Target, a phage head-tail adapter protein (possibly a single domain of it): MAGITLAQAQAQLDAYLAAEIAVLANQSYEISGRKFTRADLASIQLGIETWSNRVSLLSTRSQGRGRARTVVLGG

Starting binder, a nanobody (VHH): QVQLQESGGGTVQPGGSLKLSCSAAPETSLSIKIMGWFRQAPGQEREFVAGIRWRDGSTYYADSVKGRFTISRDNAMNAVYLQMNSVKAEDTAVYYCAAQVTPKELDRESNYVYWGQGTQVTVSS

In silico complex, binder last:
Amino acid sequence: MAGITLAQAQAQLDAYLAAEIAVLANQSYEISGRKFTRADLASIQLGIETWSNRVSLLSTRSQGRGRARTVVLGG
Amino acid sequence: QVQLQESGGGTVQPGGSLKLSCSAAPETSLSIKIMGWFRQAPGQEREFVAGIRWRDGSTYYADSVKGRFTISRDNAMNAVYLQMNSVKAEDTAVYYCAAQVTPKELDRESNYVYWGQGTQVTVSS
Repeated sequence: MAGITLAQAQAQLDAYLAAEIAVLANQSYEISGRKFTRADLASIQLGIETWSNRVSLLSTRSQGRGRARTVVLGG
Repeated sequence: QVQLQESGGGTVQPGGSLKLSCSAAPETSLSIKIMGWFRQAPGQEREFVAGIRWRDGSTYYADSVKGRFTISRDNAMNAVYLQMNSVKAEDTAVYYCAAQVTPKELDRESNYVYWGQGTQVTVSS
């Protein structure tokens, strides 16, 4: 999975969390051009788990610096 | 999207008490499964202090704080607290509130994917 940064993984996790909040309020939410509705709640929750695990893994790889990965992109 | 805000830090004498608070925005409380407190002293790695499962209120403590610190929650306010009693010089640190959105071990730092900015606690005579 080359090229995924902590910042990118965090952004995906944030999007799936926002999607969960939206669909539980009976709204829709779009992530990367895909629309999610309440019917997709299980898929959203799988996405939360997937991206939470990726954030955790990437944070572990950067643990020698602690929190550097959250702002590692030069700009 | 999950935003955590710590408060309550300050200076306290050895043997004294201090209460820390951490709150999350109301709409994000549905996503939080575990809240925890970590601390980091200068030159040290960040270490687990206490954690609480959001759903059932079960708690877990680092050995170094058992019997002295109590973690609790307020579901109505989407907040957790750390009551620090009988504080010692070694409790001096920046204290961080953190959250898990997929529940795993309470004492593993990497399982916490959202972090507050931290609040300073200084224990000095």

The site lay on helices of the target, and the starting binder held it through CDR3. Binder V101, V113 and Y114 gathered around target L13, with V101 and Y114 also covering target L17 and V113 reaching target V55. Y114 additionally lay against target D14 and hydrogen-bonded to it. Further hydrogen bonds joined binder K104 to target N53 and the backbone of binder S110 to target S56.

Every structure and binding effect described here was computed, not measured. Residues are numbered sequentially along each chain, without an antibody numbering scheme. All swaps were in the binder, and each variant was built on and compared with the best design so far, called the reference.

## Variant 1: T102W

Once T102W was made in CDR3, the binder was predicted to grip the target more tightly than the starting design. Threonine had only grazed target I48, E49 and S52, whereas tryptophan lay against Q45 and E49. Both have methylene groups beneath their polar tips, which the broad indole ring probably covered. The swap was kept.

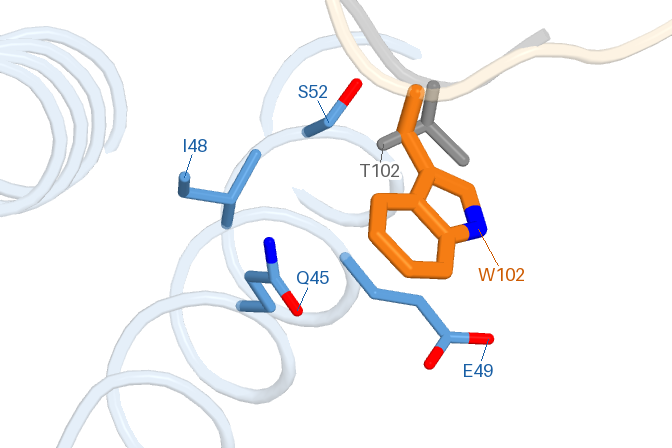
T102W beside target Q45, I48, E49 and S52, with the old side chain in gray, the new one in orange and target residues in blue. Here and below, any dashes link polar atoms that lie close in one sampled model; a bond that most other predictions lack is treated as absent in the text.

## Variant 2: S31V

With S31V in place in CDR1, the binder plausibly bound better, according to the prediction. Serine had made only glancing contact with target L17, E20 and I21, and valine settled against them, its methyl groups apparently better suited to this largely nonpolar patch. Elsewhere, binder E27 met target I21, binder E109 hydrogen-bonded to target Q63, and binder Y114 recovered packing against target D14 that the previous swap had cost. This variant became the reference.

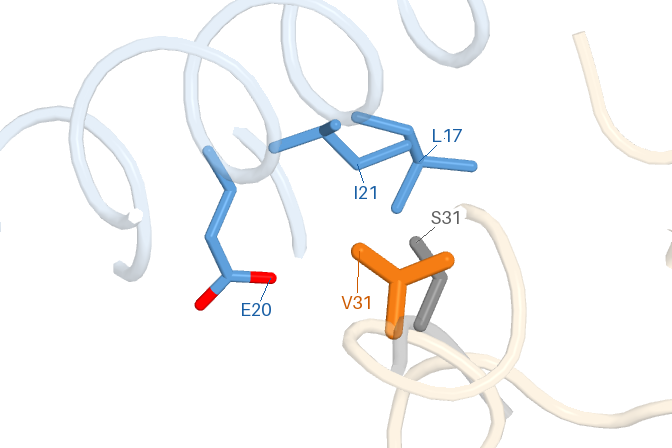
S31V beside target L17, E20 and I21.

## Variant 3: V101F and W102L

For the variant pairing V101F and W102L in CDR3, binding was expected to be far weaker than the reference's. Phenylalanine kept target L17 but lost L13, while leucine kept target E49 and exchanged Q45 for S52. The bond from binder E109 to target Q63 also disappeared. Extra bulk at 101 or reduced coverage at 102 could have been responsible, and neither swap was kept.

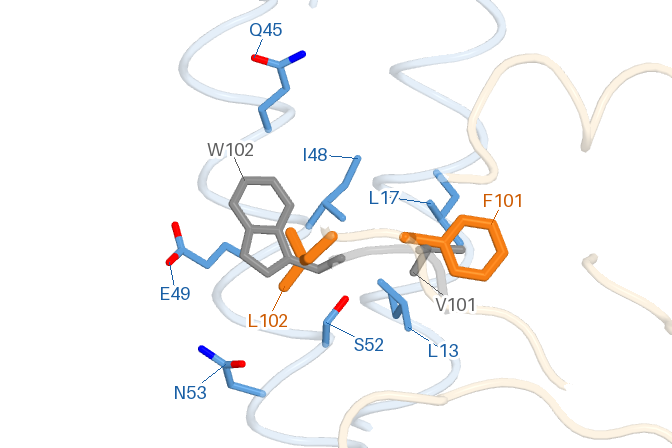
V101F and W102L among target L13, L17, Q45, E49 and S52.

## Variant 4: W102G

The predicted affinity with W102G trailed the reference's by a wide margin. Glycine gave up the packing against target Q45 and E49 and merely skimmed I48 and S52. Removing the side chain probably uncovered that surface and may have loosened CDR3. New contacts elsewhere, including a salt bridge from binder K33 to target E20, did not compensate, and W102 stayed.

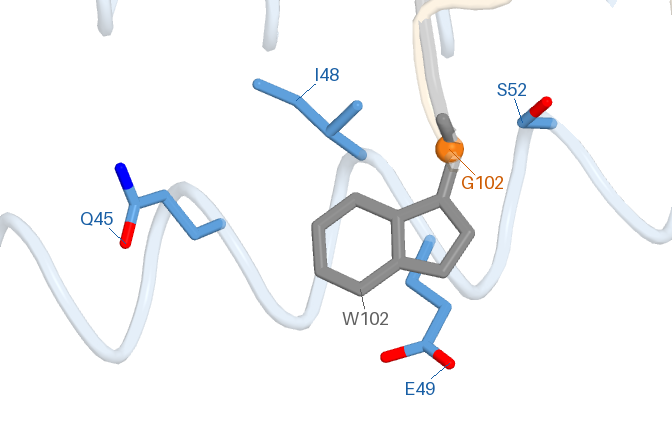
W102G beside target Q45, I48, E49 and S52.

## Variant 5: K104Y

The binder bearing K104Y in CDR3 was modelled as engaging the target far less tightly than the reference. Lysine had hydrogen-bonded to target N53, whereas tyrosine bonded to the backbone of target E49. The binder shifted, and its E27 and Y114 lost their packing against target I21 and D14, respectively. Accommodating the rigid ring may have disturbed the wider interface. K104 was retained.

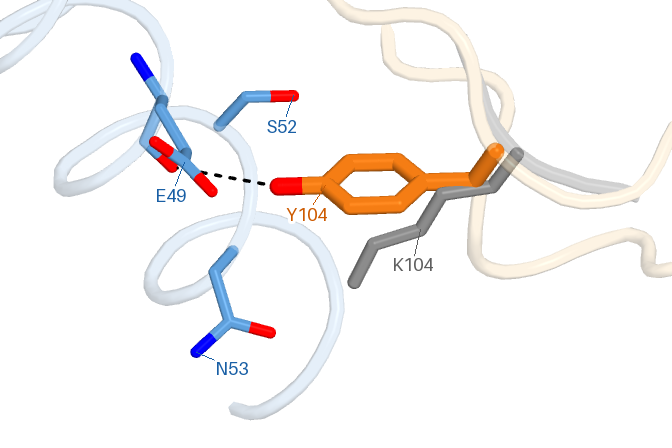
K104Y near target E49, S52 and N53.

## Variant 6: T28V

Once T28V was made in CDR1, the predicted grip was looser than the reference's. Neither threonine nor the similarly shaped, nonpolar valine touched the target consistently. Binder Y114 lost its packing against target D14, but the contacts offered no clear explanation for the result. The swap was dropped.

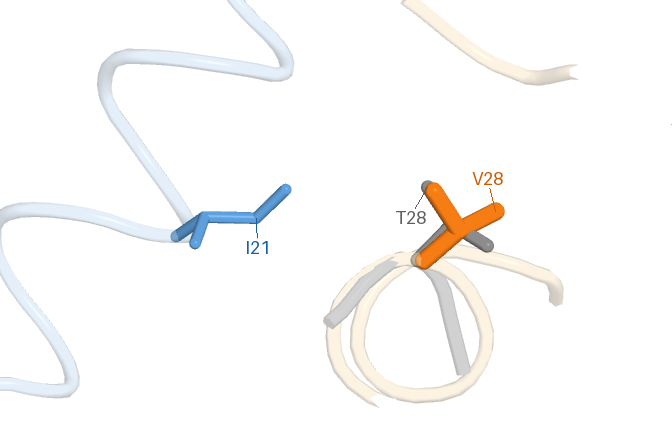
T28V with target I21.

## Variant 7: Y114R

With Y114R in place in CDR3, the prediction was for poorer binding. Tyrosine had hydrogen-bonded to target Q10 and D14 while resting against L13, D14 and L17. Arginine replaced all of this with a salt bridge to D14, and binder E109 lost its bond to target Q63. Charge pairing apparently could not substitute for a ring covering the leucines, so Y114 stayed.

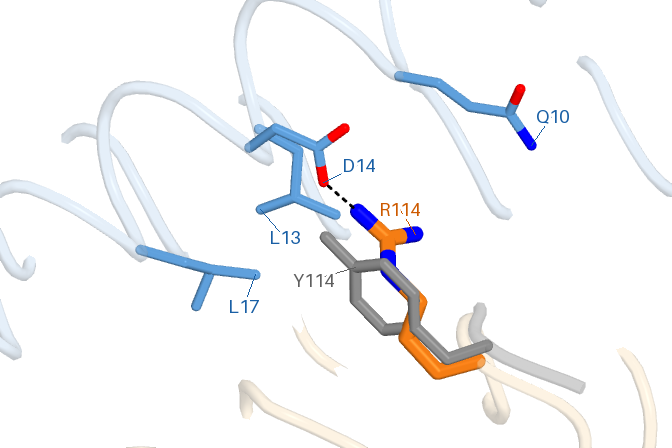
Y114R beside target Q10, L13, D14 and L17.

## Variant 8: V31I

For the V31I variant in CDR1, binding was expected to be weaker than the reference's. Isoleucine met target L17, E20 and I21 just as valine had, although binder E109 no longer bonded to target Q63. The extra carbon may have been awkward in a snug space, but the local contacts did not show why it fared worse. V31 was retained.

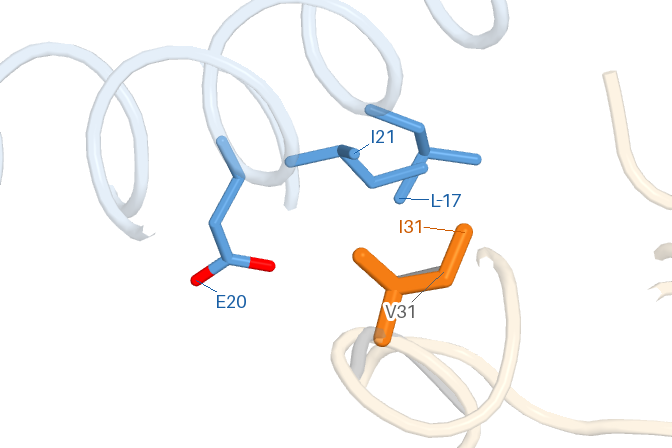
V31I beside target L17, E20 and I21.

## Variant 9: W102N

The computed affinity with W102N fell short of the reference's. Asparagine still rested against target E49 but no longer covered Q45, and new packing between binder L30 and target I21 did not make up the difference. A small amide probably offered too little surface to replace the indole. The reference was unchanged.

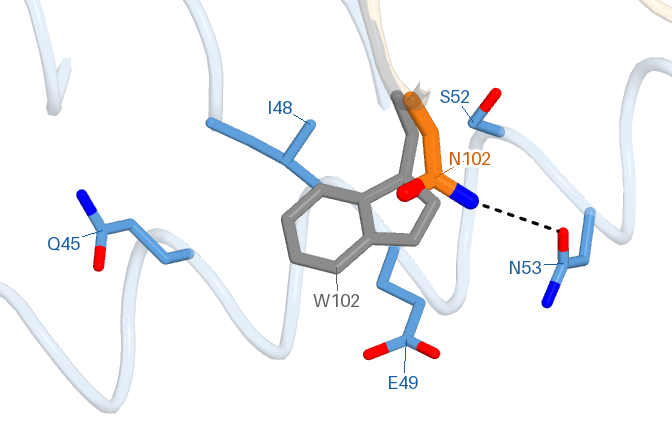
W102N near target Q45, I48, E49, S52 and N53.

## Variant 10: E27L and W102S

The binder bearing E27L in CDR1 and W102S in CDR3 was predicted to engage the target much less tightly than the reference. Glutamate had leaned on target I21, but leucine, though more hydrophobic, found no lasting contact. Serine kept target E49 and lost Q45. That loss echoed the other small residues at 102, but its share of the decline could not be isolated. Both swaps were discarded.

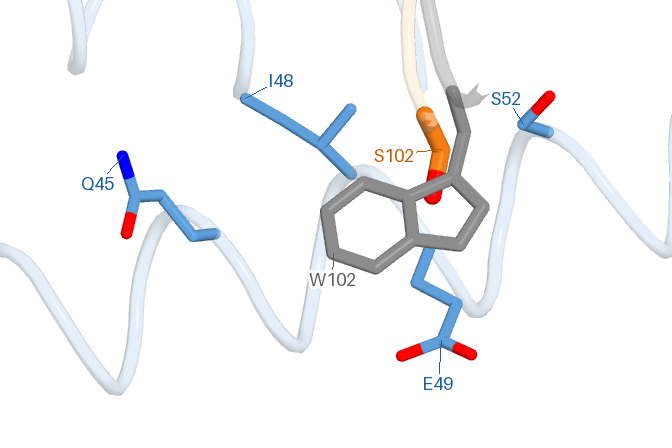
W102S beside target Q45, I48, E49 and S52.

## Variant 11: L30F and S110R

Once L30F in CDR1 and S110R in CDR3 were made, the modelled binder gripped more loosely than the reference. Leucine had brushed target E20 and L24, whereas phenylalanine made no consistent contact. Arginine preserved the hydrogen bond to target S56, which came from the binder's backbone, and added no new partner. Binder E27, E109 and Y114 also lost contacts. The swaps' effects could not be separated, and neither was kept.

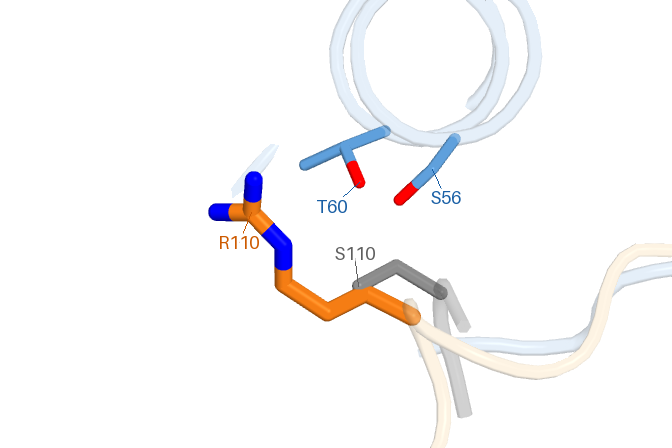
S110R near target S56 and T60.

## Variant 12: N111F and Y114L

With N111F and Y114L in place in CDR3, predicted binding was far worse. In the reference, N111 only grazed target S56, while Y114 engaged target Q10, L13, D14 and L17. The variant could not be placed reliably on the target, so its contacts were unknown. Losing the tyrosine ring and hydroxyl was a plausible cause, though added bulk at 111 could also have mattered. Both swaps were dropped.

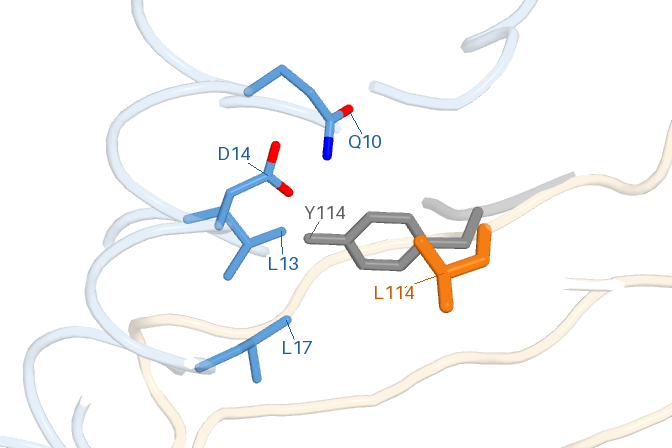
Y114L laid onto the earlier design's pose, with target Q10, L13, D14 and L17.

## Variant 13: L30I and N111S

For the variant combining L30I in CDR1 and N111S in CDR3, binding was expected to be stronger than the reference's. Isoleucine settled against target L24, which leucine had only brushed, while serine grazed target S56 as asparagine had. Binder T28 took over from E27 against target I21. A closer nonpolar fit in CDR1 may have helped, but neither swap was tested alone.

The gain came despite the loss of hydrogen bonds from binder K104 and E109 to target N53 and Q63, suggesting that these were dispensable. Both swaps entered the reference.

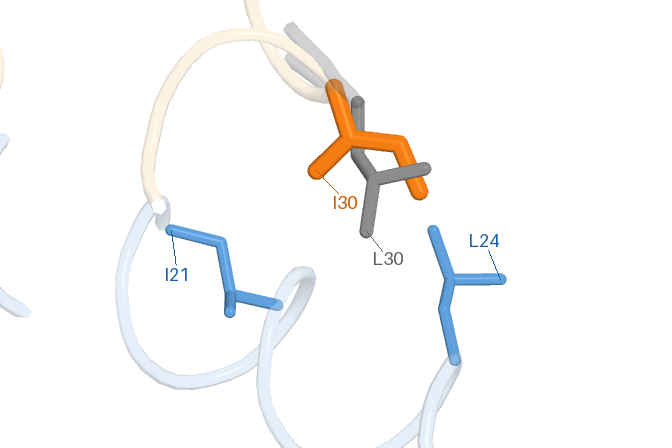
L30I beside target I21 and L24.

## Variant 14: V101K and S111Y

The predicted affinity with V101K and S111Y, both in CDR3, lagged far behind the new reference's. Valine had covered target L13 and L17, and serine had lightly touched target S56. No dependable bound arrangement emerged for the variant. A charge beside the leucines would probably be costly, but the larger residue at 111 could also have interfered. Neither swap was kept.

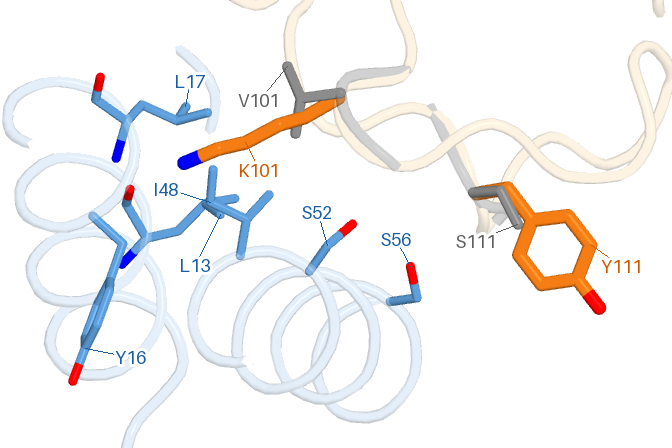
V101K and S111Y laid onto the earlier design's pose, with target L13, Y16, L17, I48, S52 and S56.

## Variant 15: Y114W

The binder bearing Y114W was computed to engage the target far less tightly than the reference. Tryptophan stayed against target L17 but lost L13 and the hydrogen bonds to Q10 and D14. An added bond from binder S110 to target S56 did not compensate. An aromatic ring alone thus seemed insufficient without tyrosine's size and hydroxyl, and Y114 stayed.

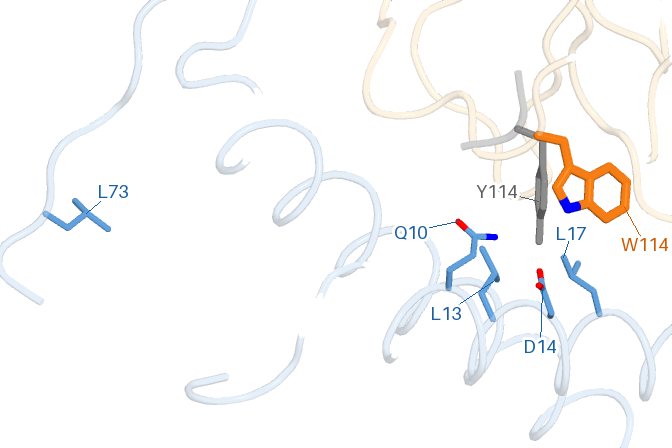
Y114W near target Q10, L13, D14, L17 and L73.

## Variant 16: V113I

Once V113I was made in CDR3, the binder was predicted to grip about as tightly as the reference. Isoleucine preserved valine's packing against target L13 and V55 and extended to S56. The position apparently had room for another carbon but gained little from it. The reference kept V113.

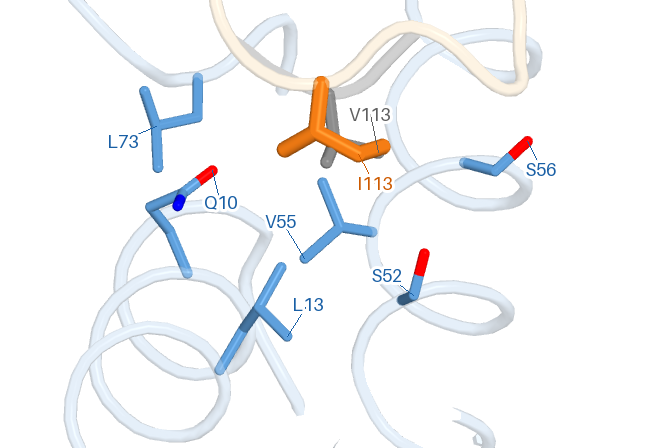
V113I among target Q10, L13, S52, V55 and S56.

## Variant 17: V101H

With V101H in place, the binder was predicted to bind far worse. Valine's packing against target L13 and L17 gave way to a hydrogen bond from histidine to target E20, and the binder adopted a different pose. The larger, polar ring was probably a poor match for the leucine surface. The swap was dropped.

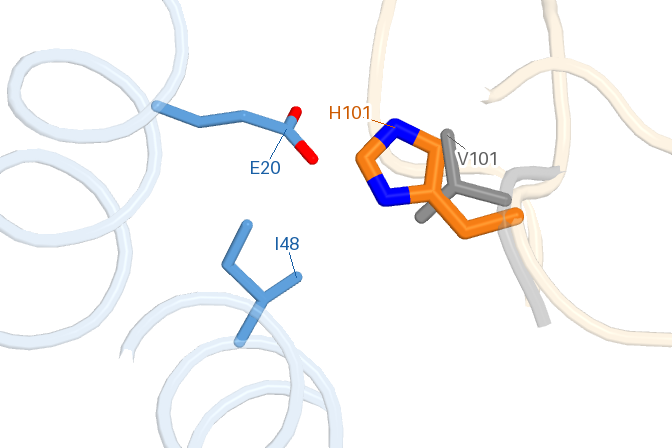
V101H with target E20 and I48, the old binder laid onto the new pose.

## Variant 18: Y114R

For Y114R, now made alongside the retained I30 and S111, binding was expected to be weaker than the reference's. This time arginine hydrogen-bonded to target Q10 as well as forming a salt bridge with D14, but it again lacked tyrosine's packing against L13 and L17. With the polar partners still engaged, the missing nonpolar contact was the likeliest explanation. Y114 was retained.

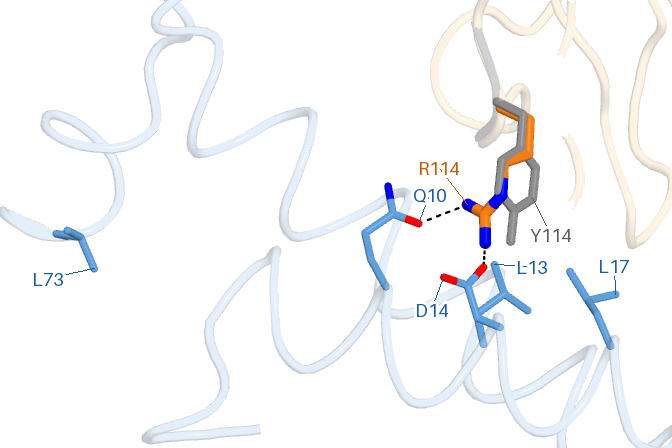
Y114R near target Q10, L13, D14, L17 and L73.

## Variant 19: W102Y

The modelled affinity conferred by W102Y trailed the reference's. Tyrosine lay against target E49 and hydrogen-bonded to it, but contact with Q45 was lost and the binder shifted. The new bond apparently did not repay the coverage lost with the smaller ring. W102 stayed.

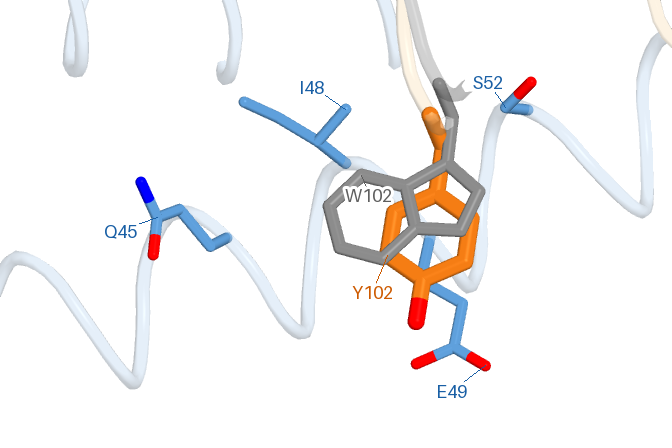
W102Y beside target Q45, I48, E49 and S52.

## Final design

The best design was variant 13, which carried L30I, S31V, T102W and N111S. It was predicted to bind far better than the starting nanobody, and its interface was modelled with confidence.

Final sequence: QVQLQESGGGTVQPGGSLKLSCSAAPETSIVIKIMGWFRQAPGQEREFVAGIRWRDGSTYYADSVKGRFTISRDNAMNAVYLQMNSVKAEDTAVYYCAAQVWPKELDRESSYVYWGQGTQVTVSS

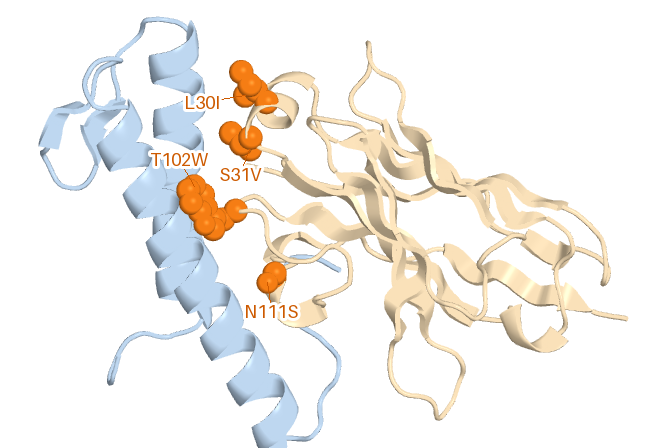
The whole final complex, with the target in pale blue, the binder in pale orange and the side chains that differ from the start as orange spheres.

## What the predictions favored

The predictions favored closely fitted nonpolar side chains around target L13 and L17. In CDR3, this meant a compact valine at 101, valine or isoleucine at 113, and tyrosine at 114, which covered the leucines while hydrogen-bonding to target Q10 and D14. At binder position 102 they favored tryptophan, the only residue tried that spanned target Q45 and E49. Binder S110 contributed through its backbone bond to target S56.

CDR1 extended the interface toward target I21 and L24. Valine at 31 was preferred to both serine and isoleucine, and threonine at 28 to valine. Isoleucine at 30 was favored together with serine at 111.

The predictions argued against smaller residues at 102, histidine at 101, arginine or tryptophan at 114, and tyrosine at 104. Phenylalanine or lysine at 101 and aromatic residues at 111 also fared poorly, though only in paired swaps. Overall, they favored preserving well-fitted packing on these helices over trading it for a new hydrogen bond or salt bridge.